Mutating a helical minibinder against FliT

The target was the flagellar protein FliT from Desulfovibrionaceae, or possibly one domain of it. The site ran along its helices, where hydrophobic patches lay among charged and polar side chains, and an 86-residue minibinder laid two helices against it. All structures were computed, and every effect on binding came from a calculation rather than an experiment.

Target sequence: MSQCMNLLAQALDAGERELECIASGEVDGIEEAAQERGRLIEEAWSLRETEQVSVDELLEKLQKLKSMQGKLSREARSLHSNLSEDISRMKKQGRRLAGYHKATKVTPLYSRFVSKQG

Starting binder, the first parent sequence: MSKKKILRSFDDIYEFLLDLLNDLDDDDDDKVKQLKKILKILLKNNKLLKKFFKEIWEEVEEHEEEEEEEEDEEEEEKKLKRKKKD

Co-folded model of the target and the binder:
């Protein structure tokens, strides 16, 4: 396997990690995996010029990467919608949980019960 | 999927992501800042991948078109050169 093709395979792996982070809510992981995926694609692009790689194999990998990009974009809409709703609710309800949590240096068990009083 | 459909699909994804990014106006929230950063990375990755696709297909078309177009272009070029002389 050429290095270009190996880098594209690694980009697919990074995309799978990106999807896993979205599903688990690990937002920092989404950012890191997305940056790594882009870096790998860019490096593969650069190496292609110095390697003789089958066009059919390249297009196959690129199709998989395109499918991955589409999936990730749809998941980003879900992240956007959930975040926008959460922010809107917190602003309307004030900063009961966040403000109280910041004002104390104690565990969040106390703040866990505050929202149920509504 | 044809070349034109795939490239159009990249453009559709780009516009979609850009709309999401522009809809985030609250710069005070750390979660908003982080989502904006992720969307910017996705936009960059989409553009990069589209360029990679486009370059590969242009190379394929050049090889195929050179074989066919050389025959047609030679005929067209001869016509144009004779018209220029007259």

Following the binder mutations Q34L and L39A, the first design was predicted to bind about as tightly as the parent sequence. Binder Leu34 still lay against FliT Val27 but traded the glutamine's hydrogen bond to FliT Asp28 for packing against Glu31. Binder Leu39 had only grazed FliT Ala76, so alanine had little to lose there. Neither mutation was kept.

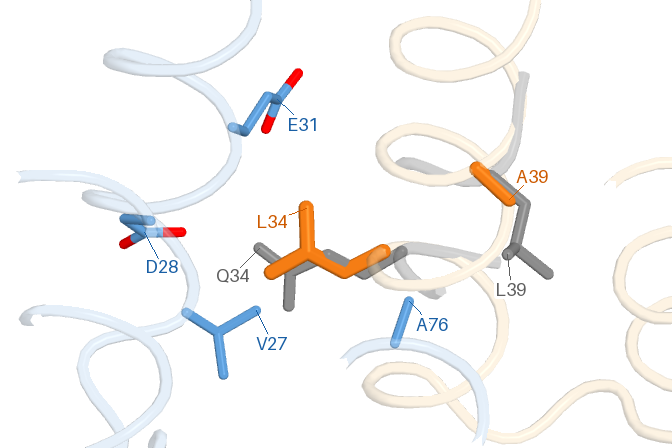
Q34L and L39A near FliT Val27, Asp28, Glu31 and Ala76, with old side chains gray, new ones orange and target residues blue. These views use one predicted model apiece and draw its polar contacts as dashes; a bond that most other predictions lack is treated as absent in the text.

The set L20I, L24A and D27E outperformed the parent sequence in predicted binding. Binder Ile20 kept the leucine's place against FliT Ala76, Arg77 and His80, while binder Ala24 largely withdrew from that histidine. In the binder's loop, Glu27 hydrogen-bonded to FliT His80 and Ser84, where aspartate had made no lasting contact. The extra reach plausibly helped, although the mutations were not tested separately. This design became the parent sequence.

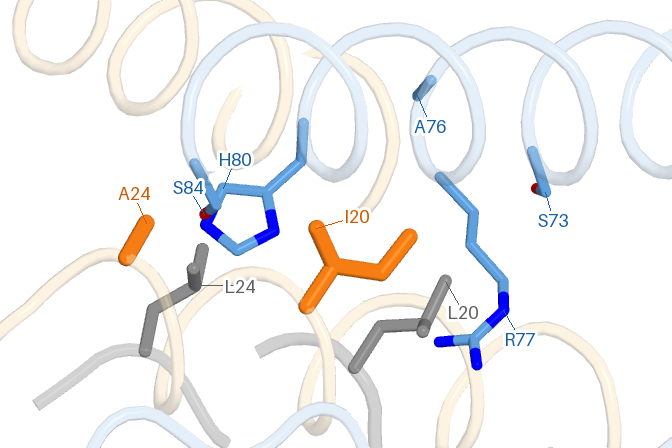
L20I and L24A near FliT Ala76, Arg77, His80 and Ser84.

Against the parent sequence, A24E with F52K lost heavily on predicted binding. Binder Phe52 had nestled among FliT Ala44, Trp45, Leu58 and Leu62. Lysine retained only Trp45 and Leu62 and brought a charge to a greasy patch, presumably a poor exchange. Binder Glu24 found no stable partner.

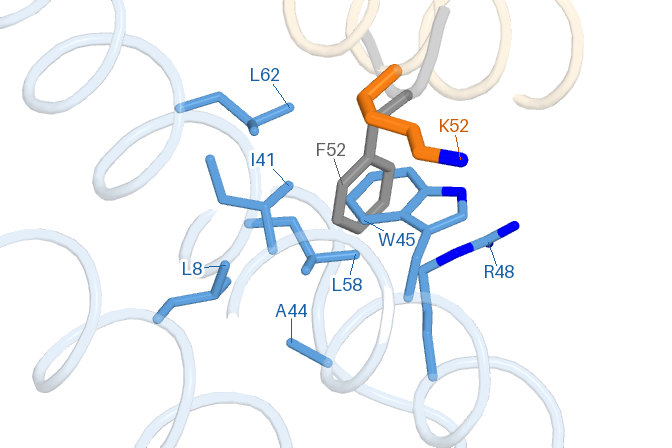
F52K near FliT Ala44, Trp45, Leu58 and Leu62.

Relative to the parent sequence, S9D with L17Y was predicted to bind far worse. Binder Asp9 replaced a hydrogen bond to FliT Lys66 with a salt bridge. Binder Tyr17 kept the leucine's contact with FliT Ser73, reached Leu72 and hydrogen-bonded to the target backbone at Gln69 and Ser73. These apparent gains did not explain the loss, though stripping water from polar groups can cost more than new bonds repay.

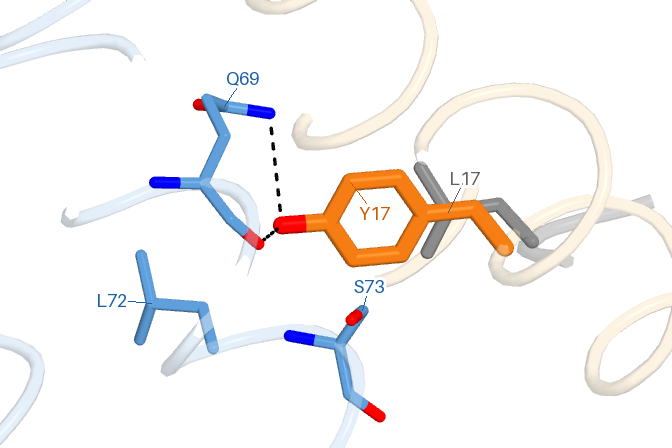
L17Y near FliT Gln69, Leu72 and Ser73.

Following I41L and F53Y, the binder was predicted to hold the target more tightly. Both positions kept their partners: FliT Glu31, Ala34 and Gln35 for binder Leu41, and FliT Leu59 and Leu62 for binder Tyr53. Elsewhere, binder Leu49 reached FliT Gln69. A subtly better fit was possible, but the contacts gave no clear reason. Both mutations were carried forward.

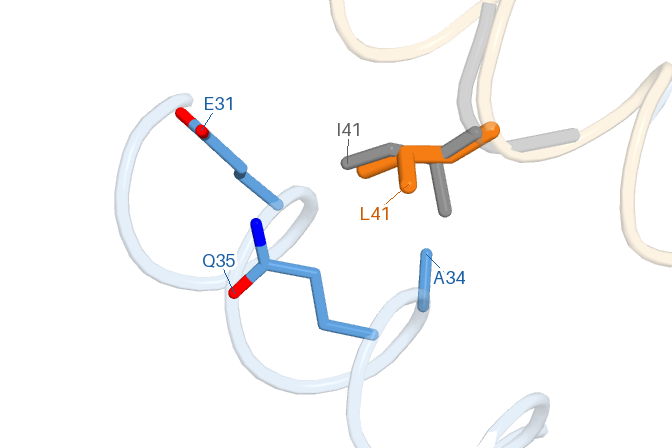
I41L near FliT Glu31, Ala34 and Gln35.

The pair I20D and K51T fell far below the new parent sequence in predicted binding. The binder could not be placed reliably, leaving only the old contacts to interpret. Its Ile20 had covered FliT Ala76, Arg77 and His80, and its Lys51 had leaned on FliT Trp45. A carboxylate and a short threonine may have been unable to supply that packing.

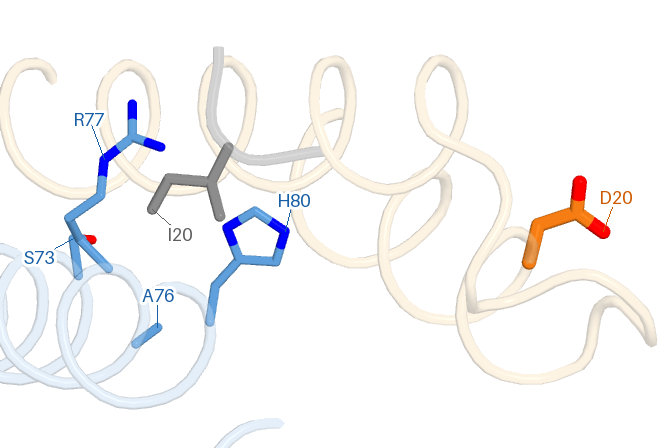
I20D laid onto the earlier design's pose, near FliT Ala76, Arg77 and His80.

Against the parent sequence, K51W, F52L and E59W together lost on computed binding by a wide margin. Again no dependable arrangement emerged. The mutations altered binder residues resting on FliT Trp45 and removed the charge that had paired binder Glu59 with FliT Arg48. Any of these changes could have mattered.

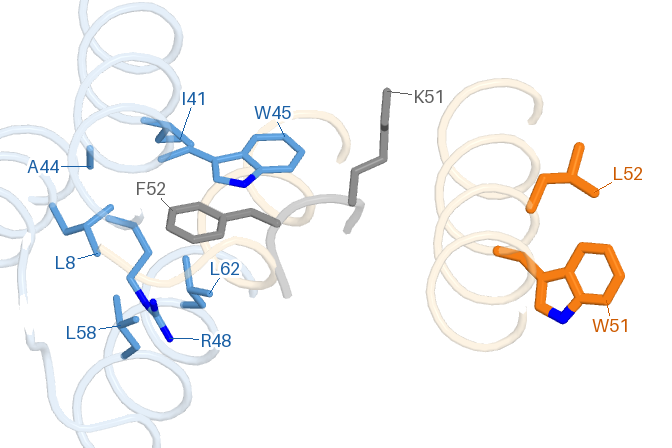
F52L and K51W laid onto the earlier design's pose, near FliT Trp45, Arg48 and Leu62.

Relative to the parent sequence, the design with F52V, Y53F and E59W was expected to bind worse. The small Val52 of the binder still met FliT Trp45 and Leu62 but no longer Ala44 or Arg48, and binder Trp59 merely brushed the arginine that glutamate had salt-bridged. Restoring binder Phe53 added contacts with FliT Gln63 and Lys66, apparently too little to compensate.

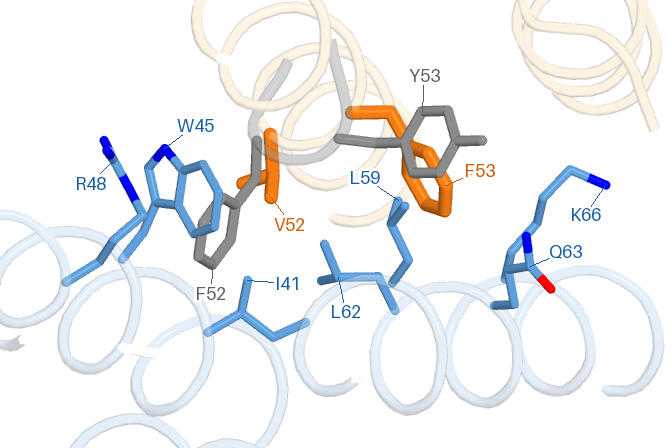
F52V and Y53F near FliT Trp45, Arg48, Leu59 and Leu62.

Following F10V and N45G, the binder was expected to bind much less tightly. Its Val10 lost the phenylalanine's contact with FliT Lys66, its Gly45 lost the asparagine's hydrogen bond to the backbone of FliT Ala34, and the binder shifted on the target. Glycine may also have loosened the binder's second helix.

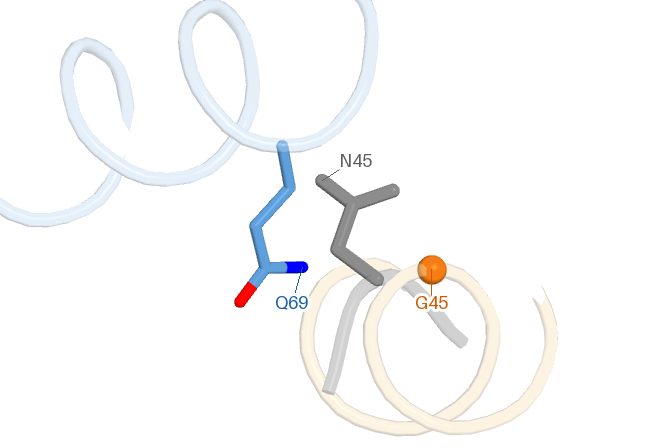
N45G near FliT Gln69, with the old binder laid onto the new pose.

The combination of F10H and L17Q greatly underperformed the parent sequence in the calculation. Binder Phe10 and Leu17 had rested on FliT Lys66 and Ser73, respectively, and neither replacement held a lasting contact. This face of the binder's first helix seemed to depend on nonpolar packing even though its partners were polar.

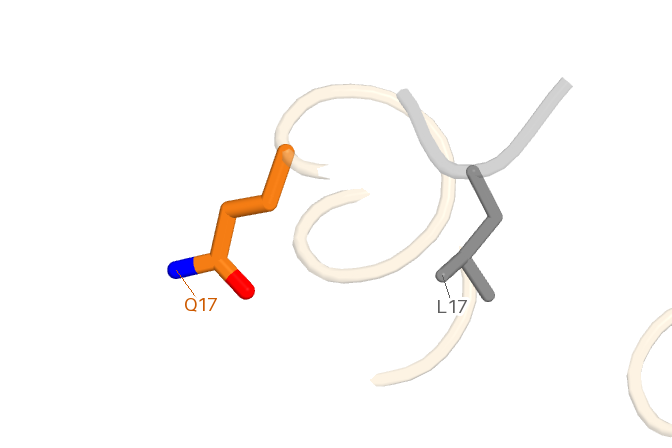
L17Q, with the old binder laid onto the new pose and no FliT residue close enough to draw.

Against the parent sequence, E27L with F52W gave up a great deal of predicted binding. Binder Leu27 touched FliT Ser84 but could not reproduce the glutamate's hydrogen bonds to that serine and His80. Binder Trp52 stayed in the hydrophobic patch, exchanging FliT Arg48 for Leu58, while binder Leu48 lost FliT Ile41 and Trp45. The larger ring may have crowded its neighbor.

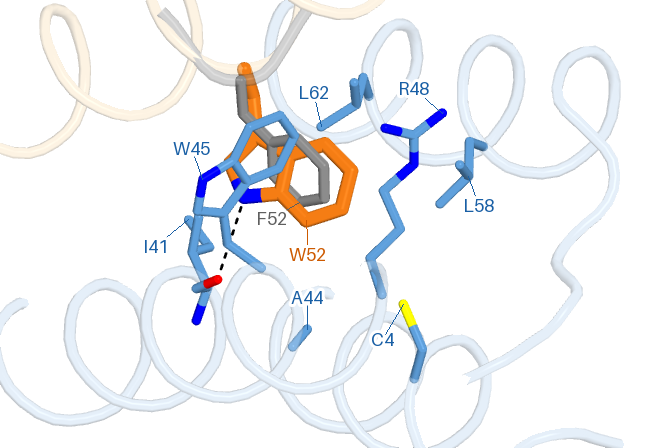
F52W near FliT Ile41, Trp45, Arg48, Leu58 and Leu62.

Relative to the parent sequence, F16T with D30S was predicted to bind more weakly. Binder Phe16 had spread over FliT Ser73, Arg74 and Arg77, whereas threonine only skimmed Ser73 and Arg77. Binder position 30 had no persistent partner before or after, so losing the ring was the more visible explanation, though an unproven one.

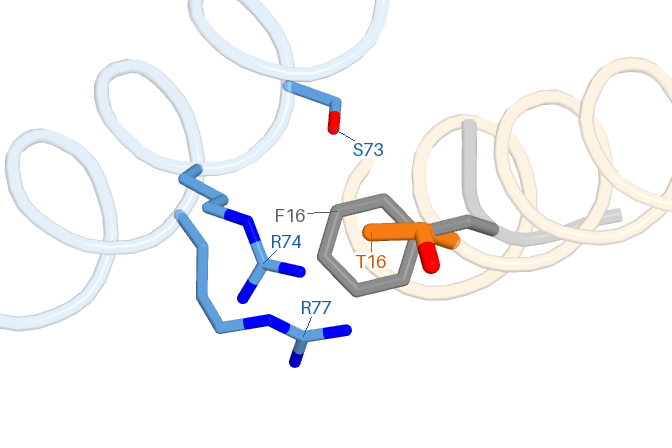
F16T near FliT Ser73, Arg74 and Arg77.

Following I38M and Y53E, predicted binding was far weaker. Binder Met38 kept FliT Ile30, left Glu31 and reached Ile22, Ala76 and Leu79. Binder Glu53 abandoned FliT Leu59 and Leu62 for a salt bridge to Lys66. The binder moved, and its Ile6 and Ser9 lost that lysine, suggesting that the new contacts came at the expense of a better overall fit.

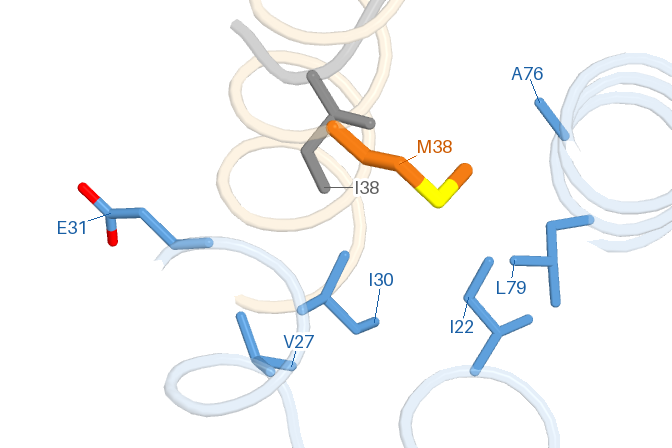
I38M near FliT Ile22, Ile30, Ala76 and Leu79.

The pair K31E and L48M roughly matched the parent sequence in predicted binding. Binder Glu31 scarcely reached FliT Leu83, on which the lysine had rested. Binder Met48 retained FliT Gly38, Ile41 and Glu42 but let go of Trp45. These losses appeared tolerable, and the parent sequence stayed unchanged.

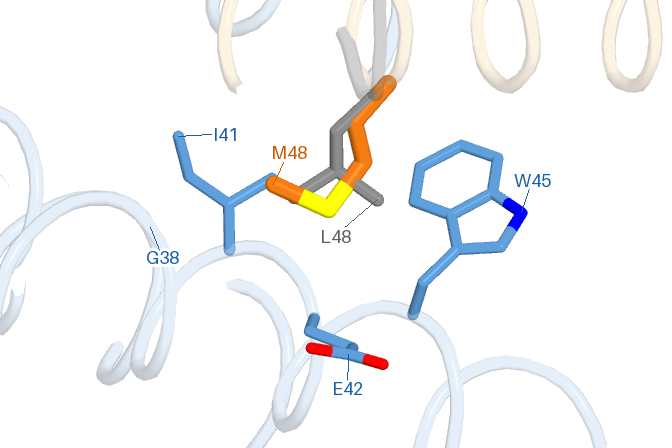
L48M near FliT Gly38, Ile41, Glu42 and Trp45.

Against the parent sequence, F10N with Y53Q lost badly on modelled binding. No trustworthy placement was found. Polar amides had replaced the binder rings lying against FliT Lys66 and against FliT Leu59 and Leu62, which plausibly weakened the hold of both binder helices at once.

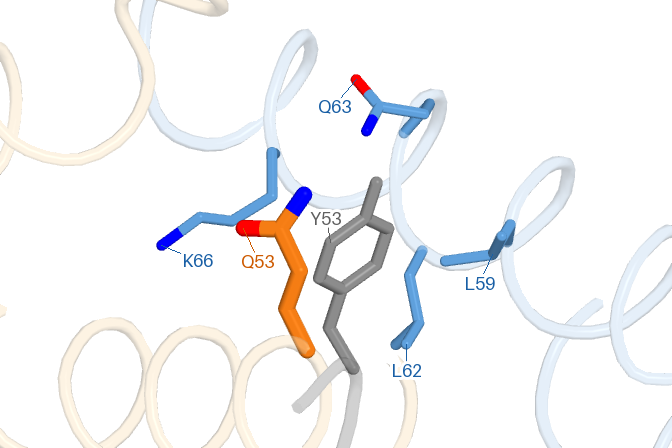
Y53Q near FliT Leu59, Leu62, Gln63 and Lys66.

Relative to the parent sequence, I6V with L42M was predicted to bind better. Binder Val6 kept FliT Gln63 but released Lys66. Binder Met42 settled against FliT Ala76, giving up the leucine's contact with FliT Leu72 and a backbone hydrogen bond with Gln69. Meanwhile binder Asn46 gained a hydrogen bond to that glutamine, and binder Leu49 met FliT Lys66. The benefit may have come from this local rearrangement, and the design became the parent sequence.

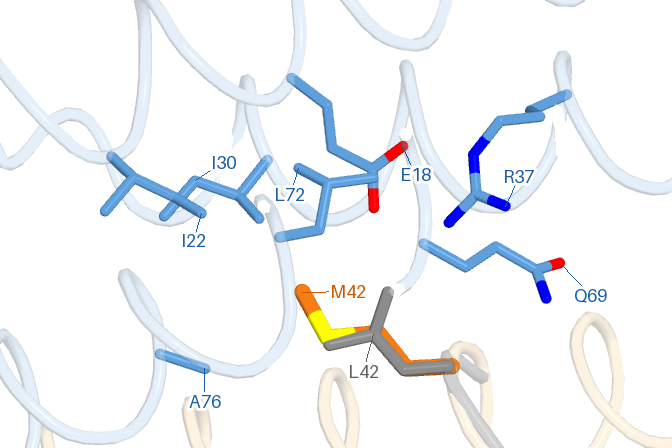
L42M near FliT Gln69, Leu72 and Ala76.

Following F10W and L48M, the binder was predicted to bind far less tightly. Its Trp10 still lay on FliT Lys66, and its Met48 kept the leucine's partners. However, binder Val6, Asn46 and Leu49 lost their respective links to FliT Gln63, Gln69 and Lys66. Since L48M had been tolerated in another combination, the bulky tryptophan was the likelier cause, although it was never tested alone.

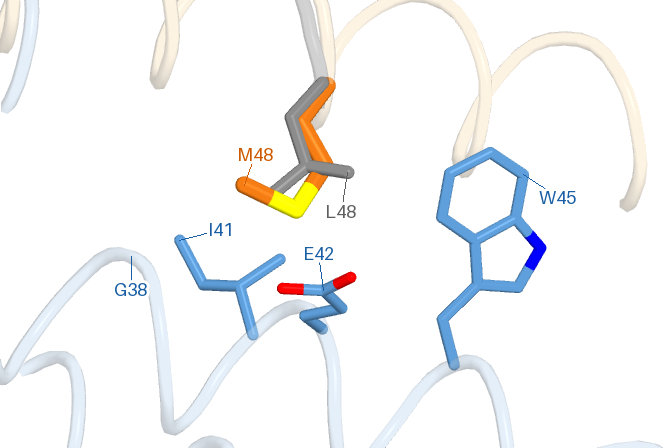
L48M near FliT Gly38, Ile41, Glu42 and Trp45.

The set D29S and K51I underperformed the parent sequence in modelled binding. Binder Ser29 retained little of the aspartate's contact with FliT Ile87, while binder Ile51 rested on FliT Trp45 as lysine had. So small a change in contacts did not clearly explain the loss.

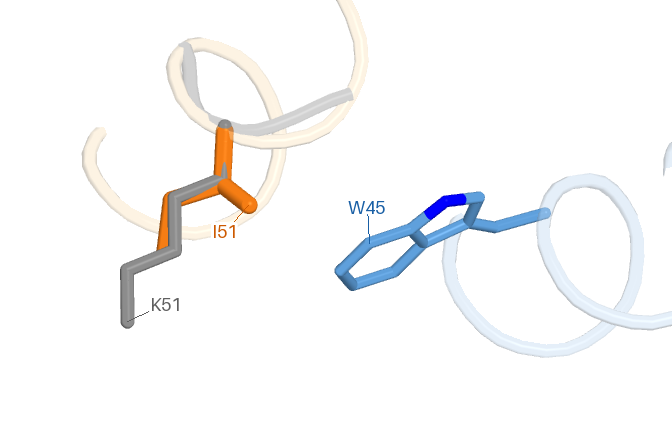
K51I near FliT Trp45.

The best design carried I6V, L20I, L24A, D27E, I41L, L42M and F53Y. It was predicted to bind far better than the starting binder, with a confidently modelled interface.

Its sequence: MSKKKVLRSFDDIYEFLLDILNDADDEDDDKVKQLKKILKLMLKNNKLLKKFYKEIWEEVEEHEEEEEEEEDEEEEEKKLKRKKKD

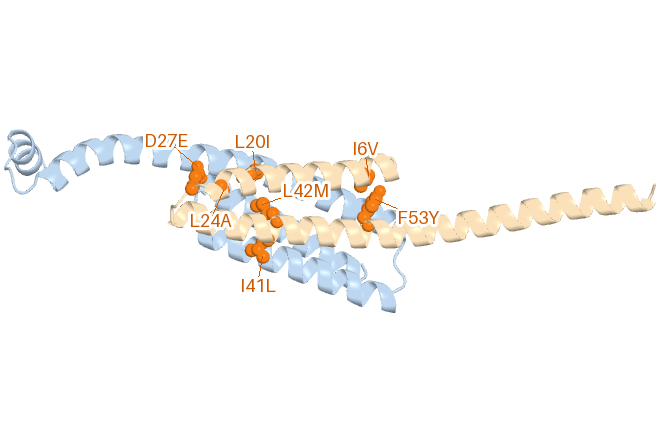
The whole final complex, with FliT pale blue, the binder pale orange and side chains that differ from the start as orange spheres.

On the binder's first helix, the predictions favored nonpolar packing: Phe10 against FliT Lys66, Phe16 across FliT Ser73, Arg74 and Arg77, Leu17 on FliT Ser73, and Ile20 against FliT Ala76, Arg77 and His80. In the binder's loop they favored Glu27, long enough to hydrogen-bond to FliT His80 and Ser84.

On the binder's second helix, they favored medium-sized hydrophobic side chains at 41, 42 and 48, phenylalanine at 52 against FliT Trp45 and Leu62, and an aromatic ring at 53 over FliT Leu59 and Leu62. Polar links accompanied this packing, from binder Asn45, Asn46 and Glu59 to FliT's Ala34 backbone, Gln69 and Arg48, respectively.

Because mutations came in groups, these preferences remained inferences. Still, every design that replaced binder Phe10 or Phe52, whether with something smaller, more polar or larger, lost predicted binding. The calculations also argued against acidic residues at binder positions 20 and 53, glycine at 45, and accepting a new salt bridge as a substitute for established packing. What they favored was mostly conservative adjustment of shape and reach around the existing aromatic contacts.